# Reading an antibody interface with a heavy-metal-associated domain, substitution by substitution

Our target is a heavy-metal-associated domain-containing protein from Sphingobacteriaceae, or possibly one domain of it: MDVLIFKTSVATPGQASRLQPLLSALADIKQYTFDLEDCDRVLRIVSSRIEPQTINHILRIAGFSCEELK

Our starting binder is an antibody Fv, with chains VH and VL: VH: EVQLVQSGAEVKKPGASVKVSCKASGYTQMYLSIHWVRQAPGQGLEWIGGIKPGKGFAFYRRKFQGRVTMTADTSTSTVYMELSSLRSEDTAVYYCARFDIKKDAFDYWGQGTLVTVSS VL: DVQVTQSPSSLSASVGDRVTITCRSSESLTPKSNYNYASWYLHKPGKAPQLLIYETSNRASGVPDRFSGSGSGTDFTLTISSLQPEDFATYYCQQNHNSRTTFGQGTKVEIK

The predicted pose of the binder on its target:
């Protein structure tokens, strides 16, 4: 399992809720968490084999920025 | 190797402030944060708040909002916690600890700083 | 606010005993996206706390294999399979929710 950490532009619970169906549809994502109180609006992803650019793509399609924190 | 080294013990009177330092070596990743946890005599561990040092972004347990300030000096790799309007119930050992979001846990702790508030 | 409750508050045990400590949170996972992890710490007087288990079941570096963690949802367990003299300490579970941390009240393991 890999843990990926992203800085995002997701700022509200309603925005995070809109992303829930998209993230849940990916079988390789085992767990995810939005931290909207964090200054980077962190998204934490636990996955088996997902590429960071897949997460970037999903958020971008939904209208949000996404950058992996390394 | 990660090490967190805290400043020495403090004795304060009620109403004063205390500022405790925590020097962190080997700490550079943007997803890491430094938190403060205290233990009063006969009590368990109590989380106070944390800071992302590179961002200067601090967040506090609501109980301490308005009395605590956390700051960072990235040039010296040092984080500070200042607690104001001290009361006797603030007597405790104060720990700094590194939170690793990839572990969802505090993986390194400072040695602790005893703060005594005596009337 | 999430509350984290440990059981028992204290126990007496002998070297070689199997010890089990439980940790329960007041909040269950929501069906949408949340997961719940617990971490476990060992704390001795005059020493800094030491991480034992993270993400419910992963041993931290240098932690002996007699320590194991398990659980899901709201219920988590720390097990010490054969208690050693250095294991007499207070144990804390810890959970995070939205950048906020909550510790259990602690479980003191004392020598019988």
């Amino acid at each position: 399992m890999d843990v990926l950490i992203f800085k995002t532009s997701v700022a509200t619970p309603g925005q995070a809720s809109r992303l829930q169906p998209l993230l849940s549809a990916l079988a390789d994502i085992k767990q995810y968490t939005f931290d909207l109180e964090d200054c980077d609006r962190v998204l934490r992803i636990v996955s088996s084999r997902i590429e960071p650019q897949t997460i970037n793509h999903i958020l971008r399609i939904a209208g949000f920025s996404c950058e992996e924190l390394k | 190797e990660v090490q967190l080294v805290q400043s020495g013990a403090e004795v304060k009177k009620p109403g004063a402030s205390v500022k405790v330092s925590c020097k962190a070596s080997g700490y550079t990743q943007m997803y890491l944060s430094i938190h403060w946890v205290r233990q009063a005599p006969g009590q368990g561990l109590e989380w106070i708040g944390g800071i992302k040092p590179g961002k200067g972004f601090a967040f506090y347990r609501r109980k301490f909002q308005g009395r605590v300030t956390m700051t960072a000096d990235t040039s010296t790799s040092t984080v500070y916690m200042e607690l104001s309007s001290l009361r006797s119930e603030d007597t405790a050992v104060y720990y700094c600890a590194r939170f690793d979001i990839k572990k969802d846990a505090f993986d390194y702790w400072g040695q602790g700083t005893l703060v005594t508030v005596s009337s | 606010d999430v509350q984290v409750t440990q059981s028992p508050s204290s126990l007496s045990a002998s070297v070689g005993d199997r010890v089990t400590i439980t940790c329960r949170s007041s909040e269950s996972l929501t069906p949408k996206s949340n997961y719940n992890y617990a971490s476990w710490y060992l704390h001795k007087p005059g020493k800094a706390p030491q991480l034992l288990i993270y993400e419910t079941s992963n041993r931290a570096s240098g932690v002996p294999d007699r320590f194991s963690g398990s659980g899901s949802g709201t219920d988590f367990t720390l097990t010490i399979s054969s208690l050693q003299p250095e294991d007499f300490a207070t144990y804390y579970c810890q959970q995070n929710h939205n950048s906020r941390t909550t510790f259990g009240q602690g479980t003191k393991v004392e020598i019988k």

Residues are numbered sequentially along each chain, not by an antibody scheme. Every complex here is a computed model, and every binding outcome a prediction rather than a measurement.

Let's look at the site. The target's strands expose hydrophobic V3 and I5, which VH covers, and a stretch from Q31 to T33, which VL covers. Both chains reach target R44. Then comes an acidic run, mostly loop, where target D35, E37, D38 and D40 meet a serine, an arginine and lysines from the antibody.

## VH Y31D/K52N

We begin in VH, where Y31 rests against target I5 and K52 forms salt bridges with target D38 and D40. With aspartate and asparagine in their places, the design ranks far worse than the start. Its pose is too uncertain to read, but removing a positive charge and adding a negative one plausibly suits this acidic site poorly.

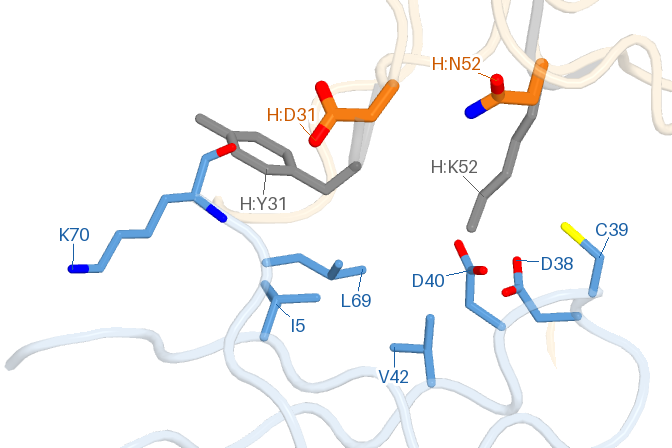
VH Y31D/K52N is laid onto the earlier pose, with old side chains gray, new ones orange, and target residues, including I5, D38 and D40, blue. These views use one predicted model apiece and draw its polar contacts as dashes; the discussion ignores those that don't recur across predictions.

## VH K52Y/I101Y

Now tyrosines replace both that lysine and VH I101, which touches target I5 and makes a backbone hydrogen bond to target R44. This design is predicted to bind more weakly. Again no reliable pose emerges, so lost salt bridges and crowding at 101 are only candidate explanations.

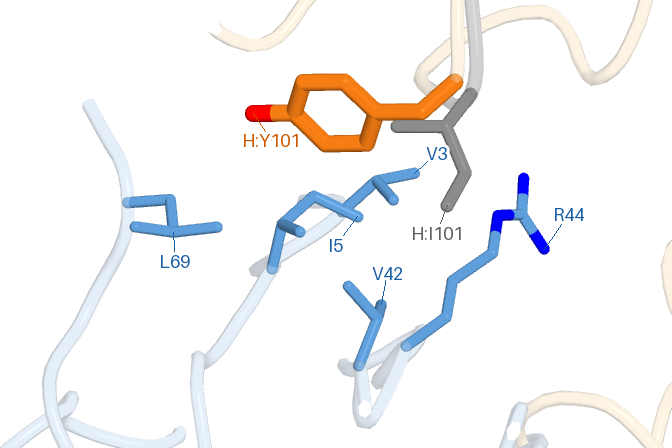
VH I101Y is superimposed on the earlier pose beside target I5, V42 and R44.

## VH I101V

Suppose we just trim the isoleucine lying on target I5 to valine. The ranking is about the same. Valine keeps the same contacts, and VH Y31 picks up target L69, so the missing carbon seems to matter little.

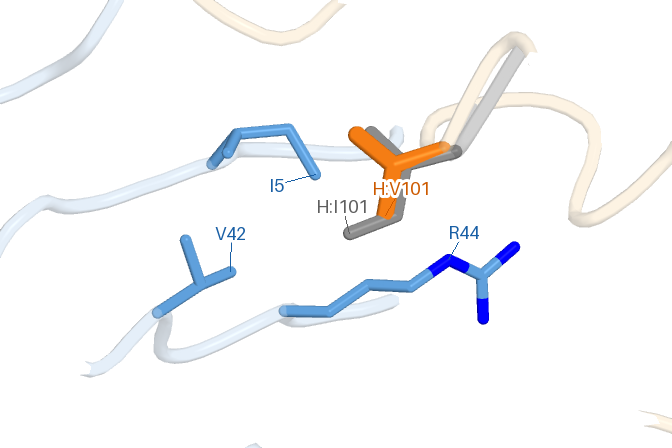
VH I101V appears with target I5, V42 and R44.

## VH I101S/VL Y35L

Here serine replaces the same isoleucine, and leucine replaces VL Y35, which lies along target Q31, Y32 and T33 and hydrogen-bonds to T33 and R44. Predicted binding hardly moves.

Serine leaves target I5 but keeps the backbone bond, while leucine touches only target Q31. VL Y37 loses its hydrogen bond to target Q31 and reaches target V46, and VL K32 gains contacts with target I29 and Y32. These adjustments may offset the losses, or the lost contacts may be worth little.

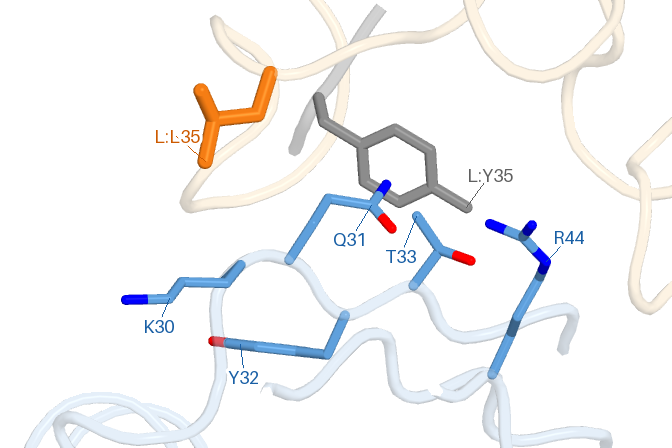
VL Y35L is shown beside target Q31, Y32, T33 and R44.

## VH I101E/K102S

Both of these CDR-H3 residues touch target I5 and make backbone hydrogen bonds to target R44, and K102 also covers target V3. Changing them to glutamate and serine gives a far poorer predicted binder. We have no trustworthy pose, but a carboxylate and a short polar side chain probably make a poor cover for a hydrophobic patch.

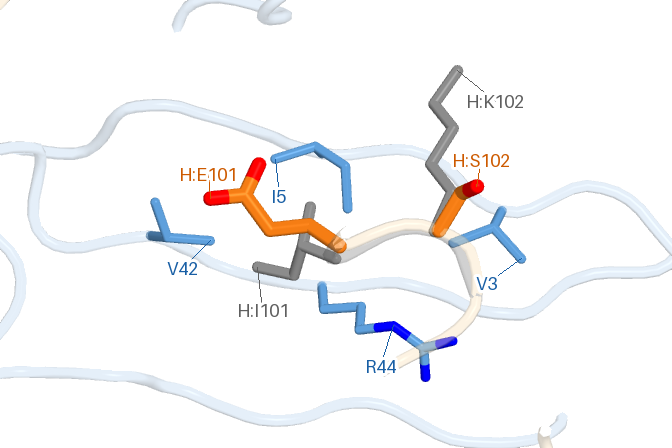
VH I101E/K102S is placed on the earlier pose near target V3, I5, V42 and R44.

## VL S33N

Over in CDR-L1, VL S33 only grazes target Y32. With asparagine there, the design ranks about level with the start. The longer side chain does settle against the target's tyrosine, apparently to little benefit.

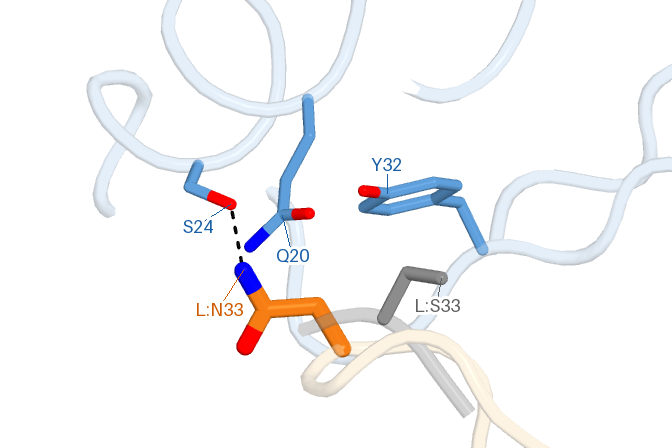
VL S33N is drawn with target Q20, S24 and Y32.

## VL S33V

What about hydrophobic valine in place of that lightly touching serine? Predicted binding is essentially unchanged. Valine also meets target Y32, which suggests that this contact adds little with either chemistry. The start remains the best design so far.

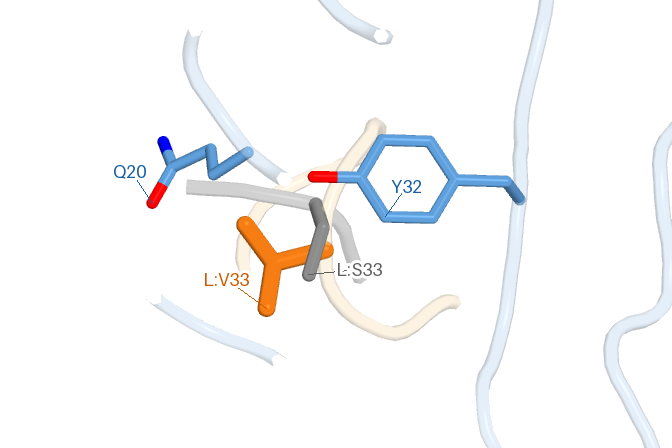
VL S33V sits beside target Q20 and Y32.

## VH I101L/VL Y37S

Next, VH I101, on target I5, becomes leucine, and VL Y37, which touches and hydrogen-bonds to target Q31, becomes serine. The design ranks far better, and we carry both substitutions forward.

Leucine keeps target I5 and the backbone bond to R44, and now reaches V42 as well. Serine makes no lasting contact. Leucine branches farther from the backbone and may fit the patch better, or removing the tyrosine may let CDR-L1 settle closer. Since they arrive together, we cannot divide the credit.

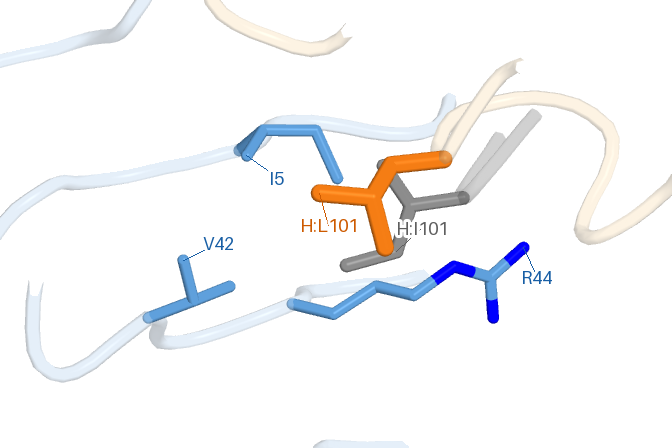
VH I101L is shown against target I5, V42 and R44.

## VH D104N

VH D104, in CDR-H3, just brushes target R44. Swapping it for its neutral amide is predicted to strengthen binding, and this becomes the best design so far.

Asparagine still only brushes the arginine, although VH L101 now leans on it too. The contacts do not really explain the gain. Perhaps the aspartate pays for shedding water without earning a proper salt bridge.

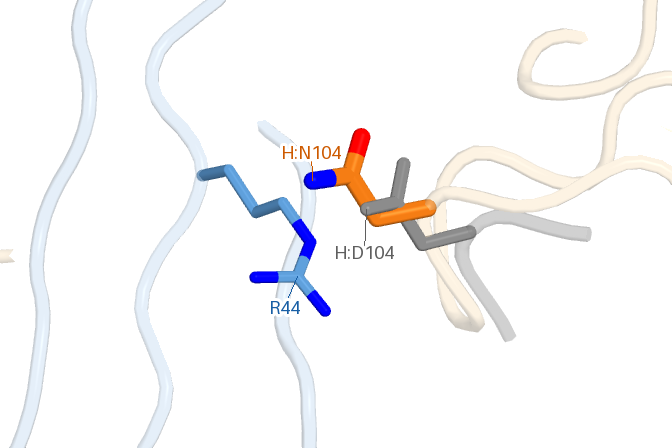
VH D104N appears next to target R44.

## VH Y31E/VL N34S

At this point VH Y31 touches target I5 and K70. VL N34 lies against target Q31 and Y32 and hydrogen-bonds to the latter's backbone. With glutamate and serine in these positions, the design is predicted to bind far more weakly.

Glutamate finds no stable partner, and its neighbours VH Q29 and M30 let go of the target's end, L69 and K70. Serine scarcely reaches target Y32. Two parts of the interface loosen, and either could account for the drop.

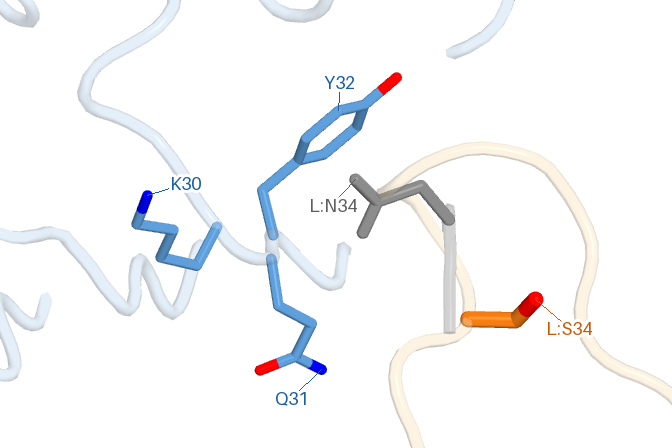
VL N34S is drawn with target K30, Q31 and Y32.

## VL K32Q/R100G

VL K32 pairs backbone to backbone with target F34 and touches target L36, while VL R100, in CDR-L3, forms a salt bridge with target E37. Glutamine and glycine here make a poorer predicted binder.

Glutamine keeps the lysine's contacts and adds packing on target F34. Glycine loses the salt bridge, and neighbouring VL S99 loses its hydrogen bonds to target D35. That points toward R100G, though the pair does not isolate it.

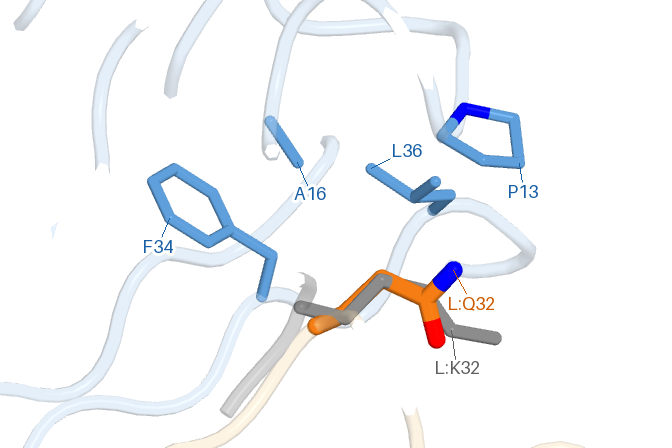
VL K32Q is shown among target P13, F34 and L36.

## VL K32Y

Now the same lysine, beside target F34 and L36, changes alone to tyrosine. The design is predicted to bind more tightly, so we keep the substitution.

The backbone pairing survives, and the ring lies against target P13, F34 and L36. Nearby, VL N34 gains a hydrogen bond to the backbone of target K30, while VL S33 loses its hydrogen bonds and VL P31 leaves target S17. A broad ring probably covers this nonpolar patch better than a flexible, charged chain.

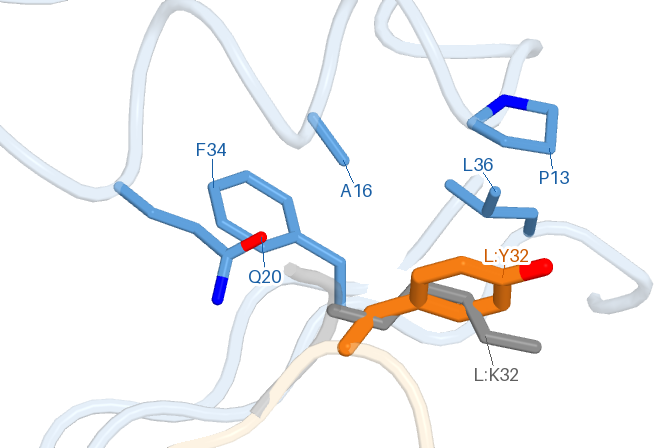
VL K32Y appears with target P13, F34 and L36.

## VL Y35F

In the best design so far, VL Y35 touches target Q31 and hydrogen-bonds to target T33 and R44. Phenylalanine removes its hydroxyl, and the ranking stays about where it is. The packing remains while the hydrogen bonds vanish, so they may be worth little more than bonds to water.

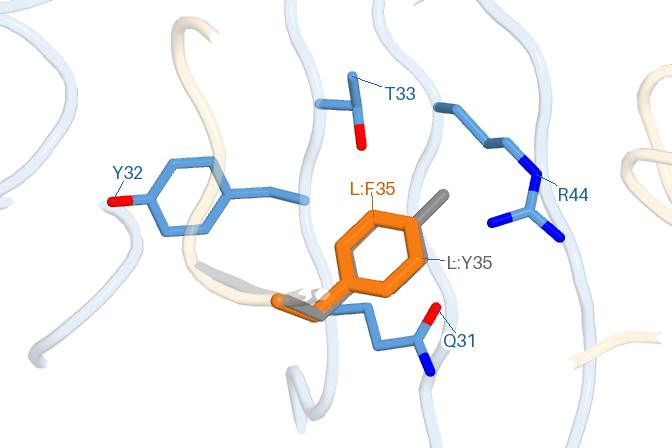
VL Y35F is seen near target Q31, T33 and R44.

## VL P31D/S37I

VL P31 skims target T33 and F34, and VL S37 has no consistent partner. Substituting aspartate and isoleucine is predicted to weaken binding.

Both new residues make only glancing contact. VL N98 gains target E37, but target R44 loses its packing with VH L101 and its hydrogen bond with VL Y35. Bulk at 37 may disturb the arginine's surroundings, or the loop may miss its proline.

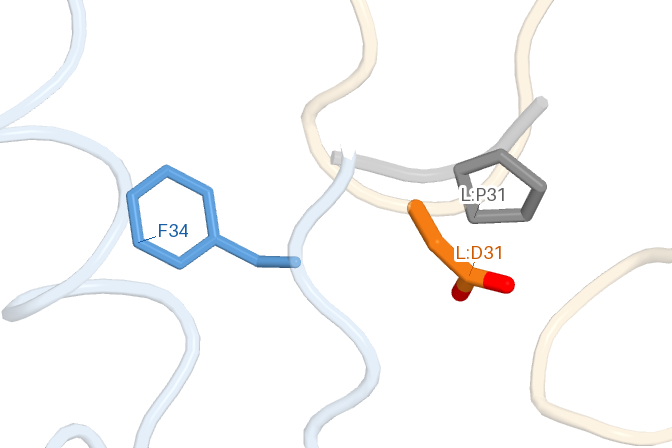
VL P31D is shown with target F34.

## VL P31W

Here that proline, at the fringe of the interface, changes alone to tryptophan. The design ranks worse. Tryptophan finds no steady hold on the target, although VL S33 regains hydrogen bonds. The contacts leave the loss unexplained, but proline's rigidity may help shape CDR-L1, which would also fit the previous design.

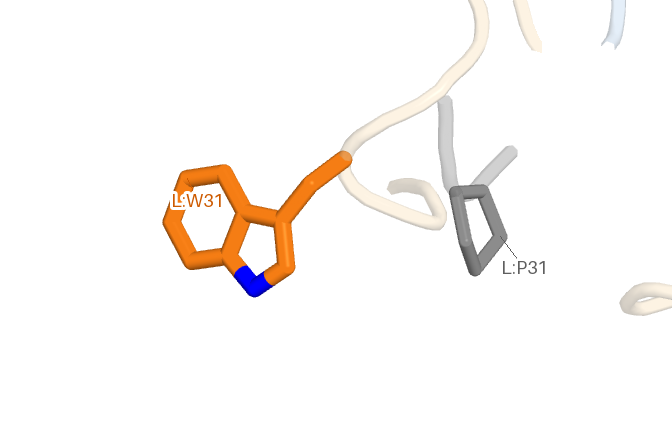
VL P31W is shown with no target residue near enough to draw.

## VL Y35G

Glycine strips away the whole side chain that meets target Q31, T33 and R44. Predicted binding is about the same. Glycine hardly reaches target Q31 and VL N34 loses its bond to target K30, while VL S33 gains bonds to target Y32 and T33. The rest of the loop seems able to compensate.

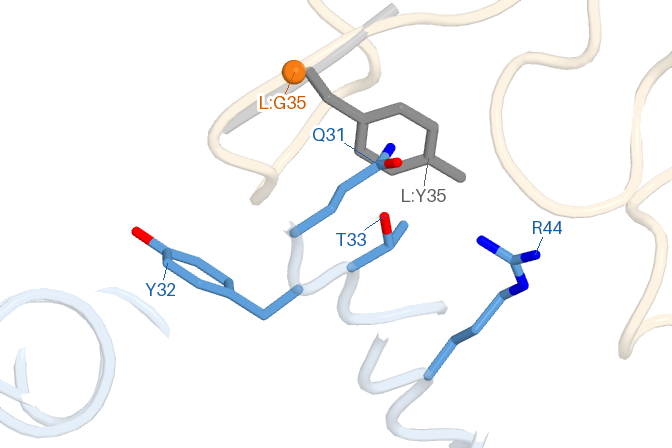
VL Y35G is drawn beside target Q31, Y32, T33 and R44.

## VL Y35W

Going the other way, we enlarge the same tyrosine to tryptophan. This design ranks roughly level with the best design so far, and tyrosine stays. Tryptophan rests on target Q31 without the hydrogen bonds, so the position appears indifferent to size.

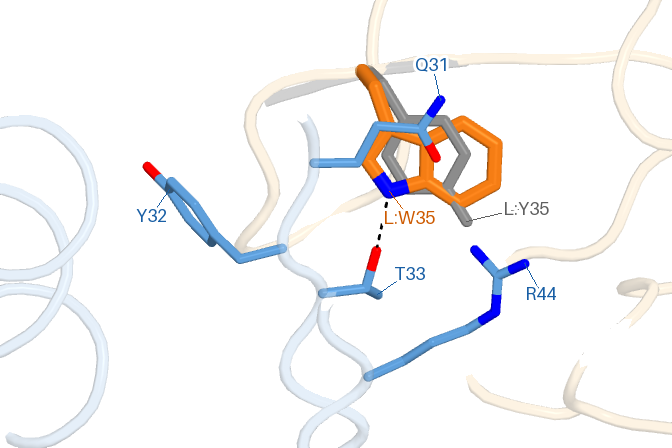
VL Y35W appears alongside target Q31, T33 and R44.

## VH M30L/VL E55W

VH M30 touches target L69 and pairs with the backbone of target K70. VL E55, in CDR-L2, forms a salt bridge with target R44. With leucine and tryptophan in their places, we get a poorer predicted binder.

Leucine preserves the methionine's contacts. Tryptophan spreads over target Q31, R44 and V46, but the salt bridge is gone. Target R44 also loses packing with VH L101 and its bond with VH K102, while gaining one with VH N104. The likelier cause is E55W, since extra surface may not replace a charge partner.

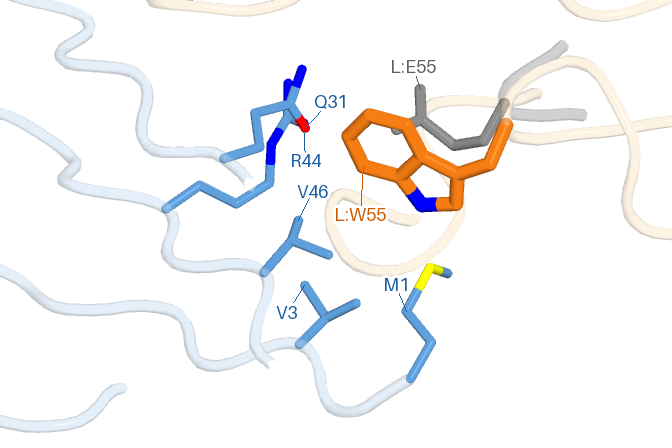
VL E55W is shown with target Q31, R44 and V46.

## VH I101L/D104N with VL K32Y/Y37S

The best design overall carries these substitutions and ranks far better than the start: VH: EVQLVQSGAEVKKPGASVKVSCKASGYTQMYLSIHWVRQAPGQGLEWIGGIKPGKGFAFYRRKFQGRVTMTADTSTSTVYMELSSLRSEDTAVYYCARFDLKKNAFDYWGQGTLVTVSS VL: DVQVTQSPSSLSASVGDRVTITCRSSESLTPYSNYNSASWYLHKPGKAPQLLIYETSNRASGVPDRFSGSGSGTDFTLTISSLQPEDFATYYCQQNHNSRTTFGQGTKVEIK

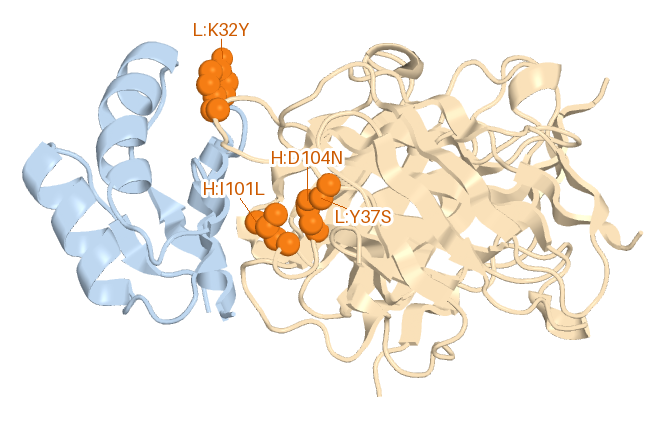
The whole complex has the target in pale blue, the binder in pale orange, and side chains that differ from the start as orange spheres.

So what does this target want? In this confidently modelled interface, the predictions favor nonpolar cover on two patches. VH Y31, L101 and K102 lie over target V3, I5 and V42, and an aromatic ring at VL 32 lies over target P13, F34 and L36. Leucine at VH 101 is favored together with a small serine at VL 37, and neutral asparagine is favored over aspartate at VH 104.

They also favor keeping charges matched: VH K52 and K55 at the acidic loop around target D40, VL R100 at target E37, and VL E55 at target R44. Backbone hydrogen bonds from VH M30 and VL Y32 and N34 complete the fit. Much of this evidence comes from paired substitutions or contacts alone, so individual shares are uncertain.

VL 33 and 35 tolerate every replacement tried. What the predictions disfavor are designs that put an acid at VH 31 or 101, give up a salt bridge, or replace the proline at VL 31.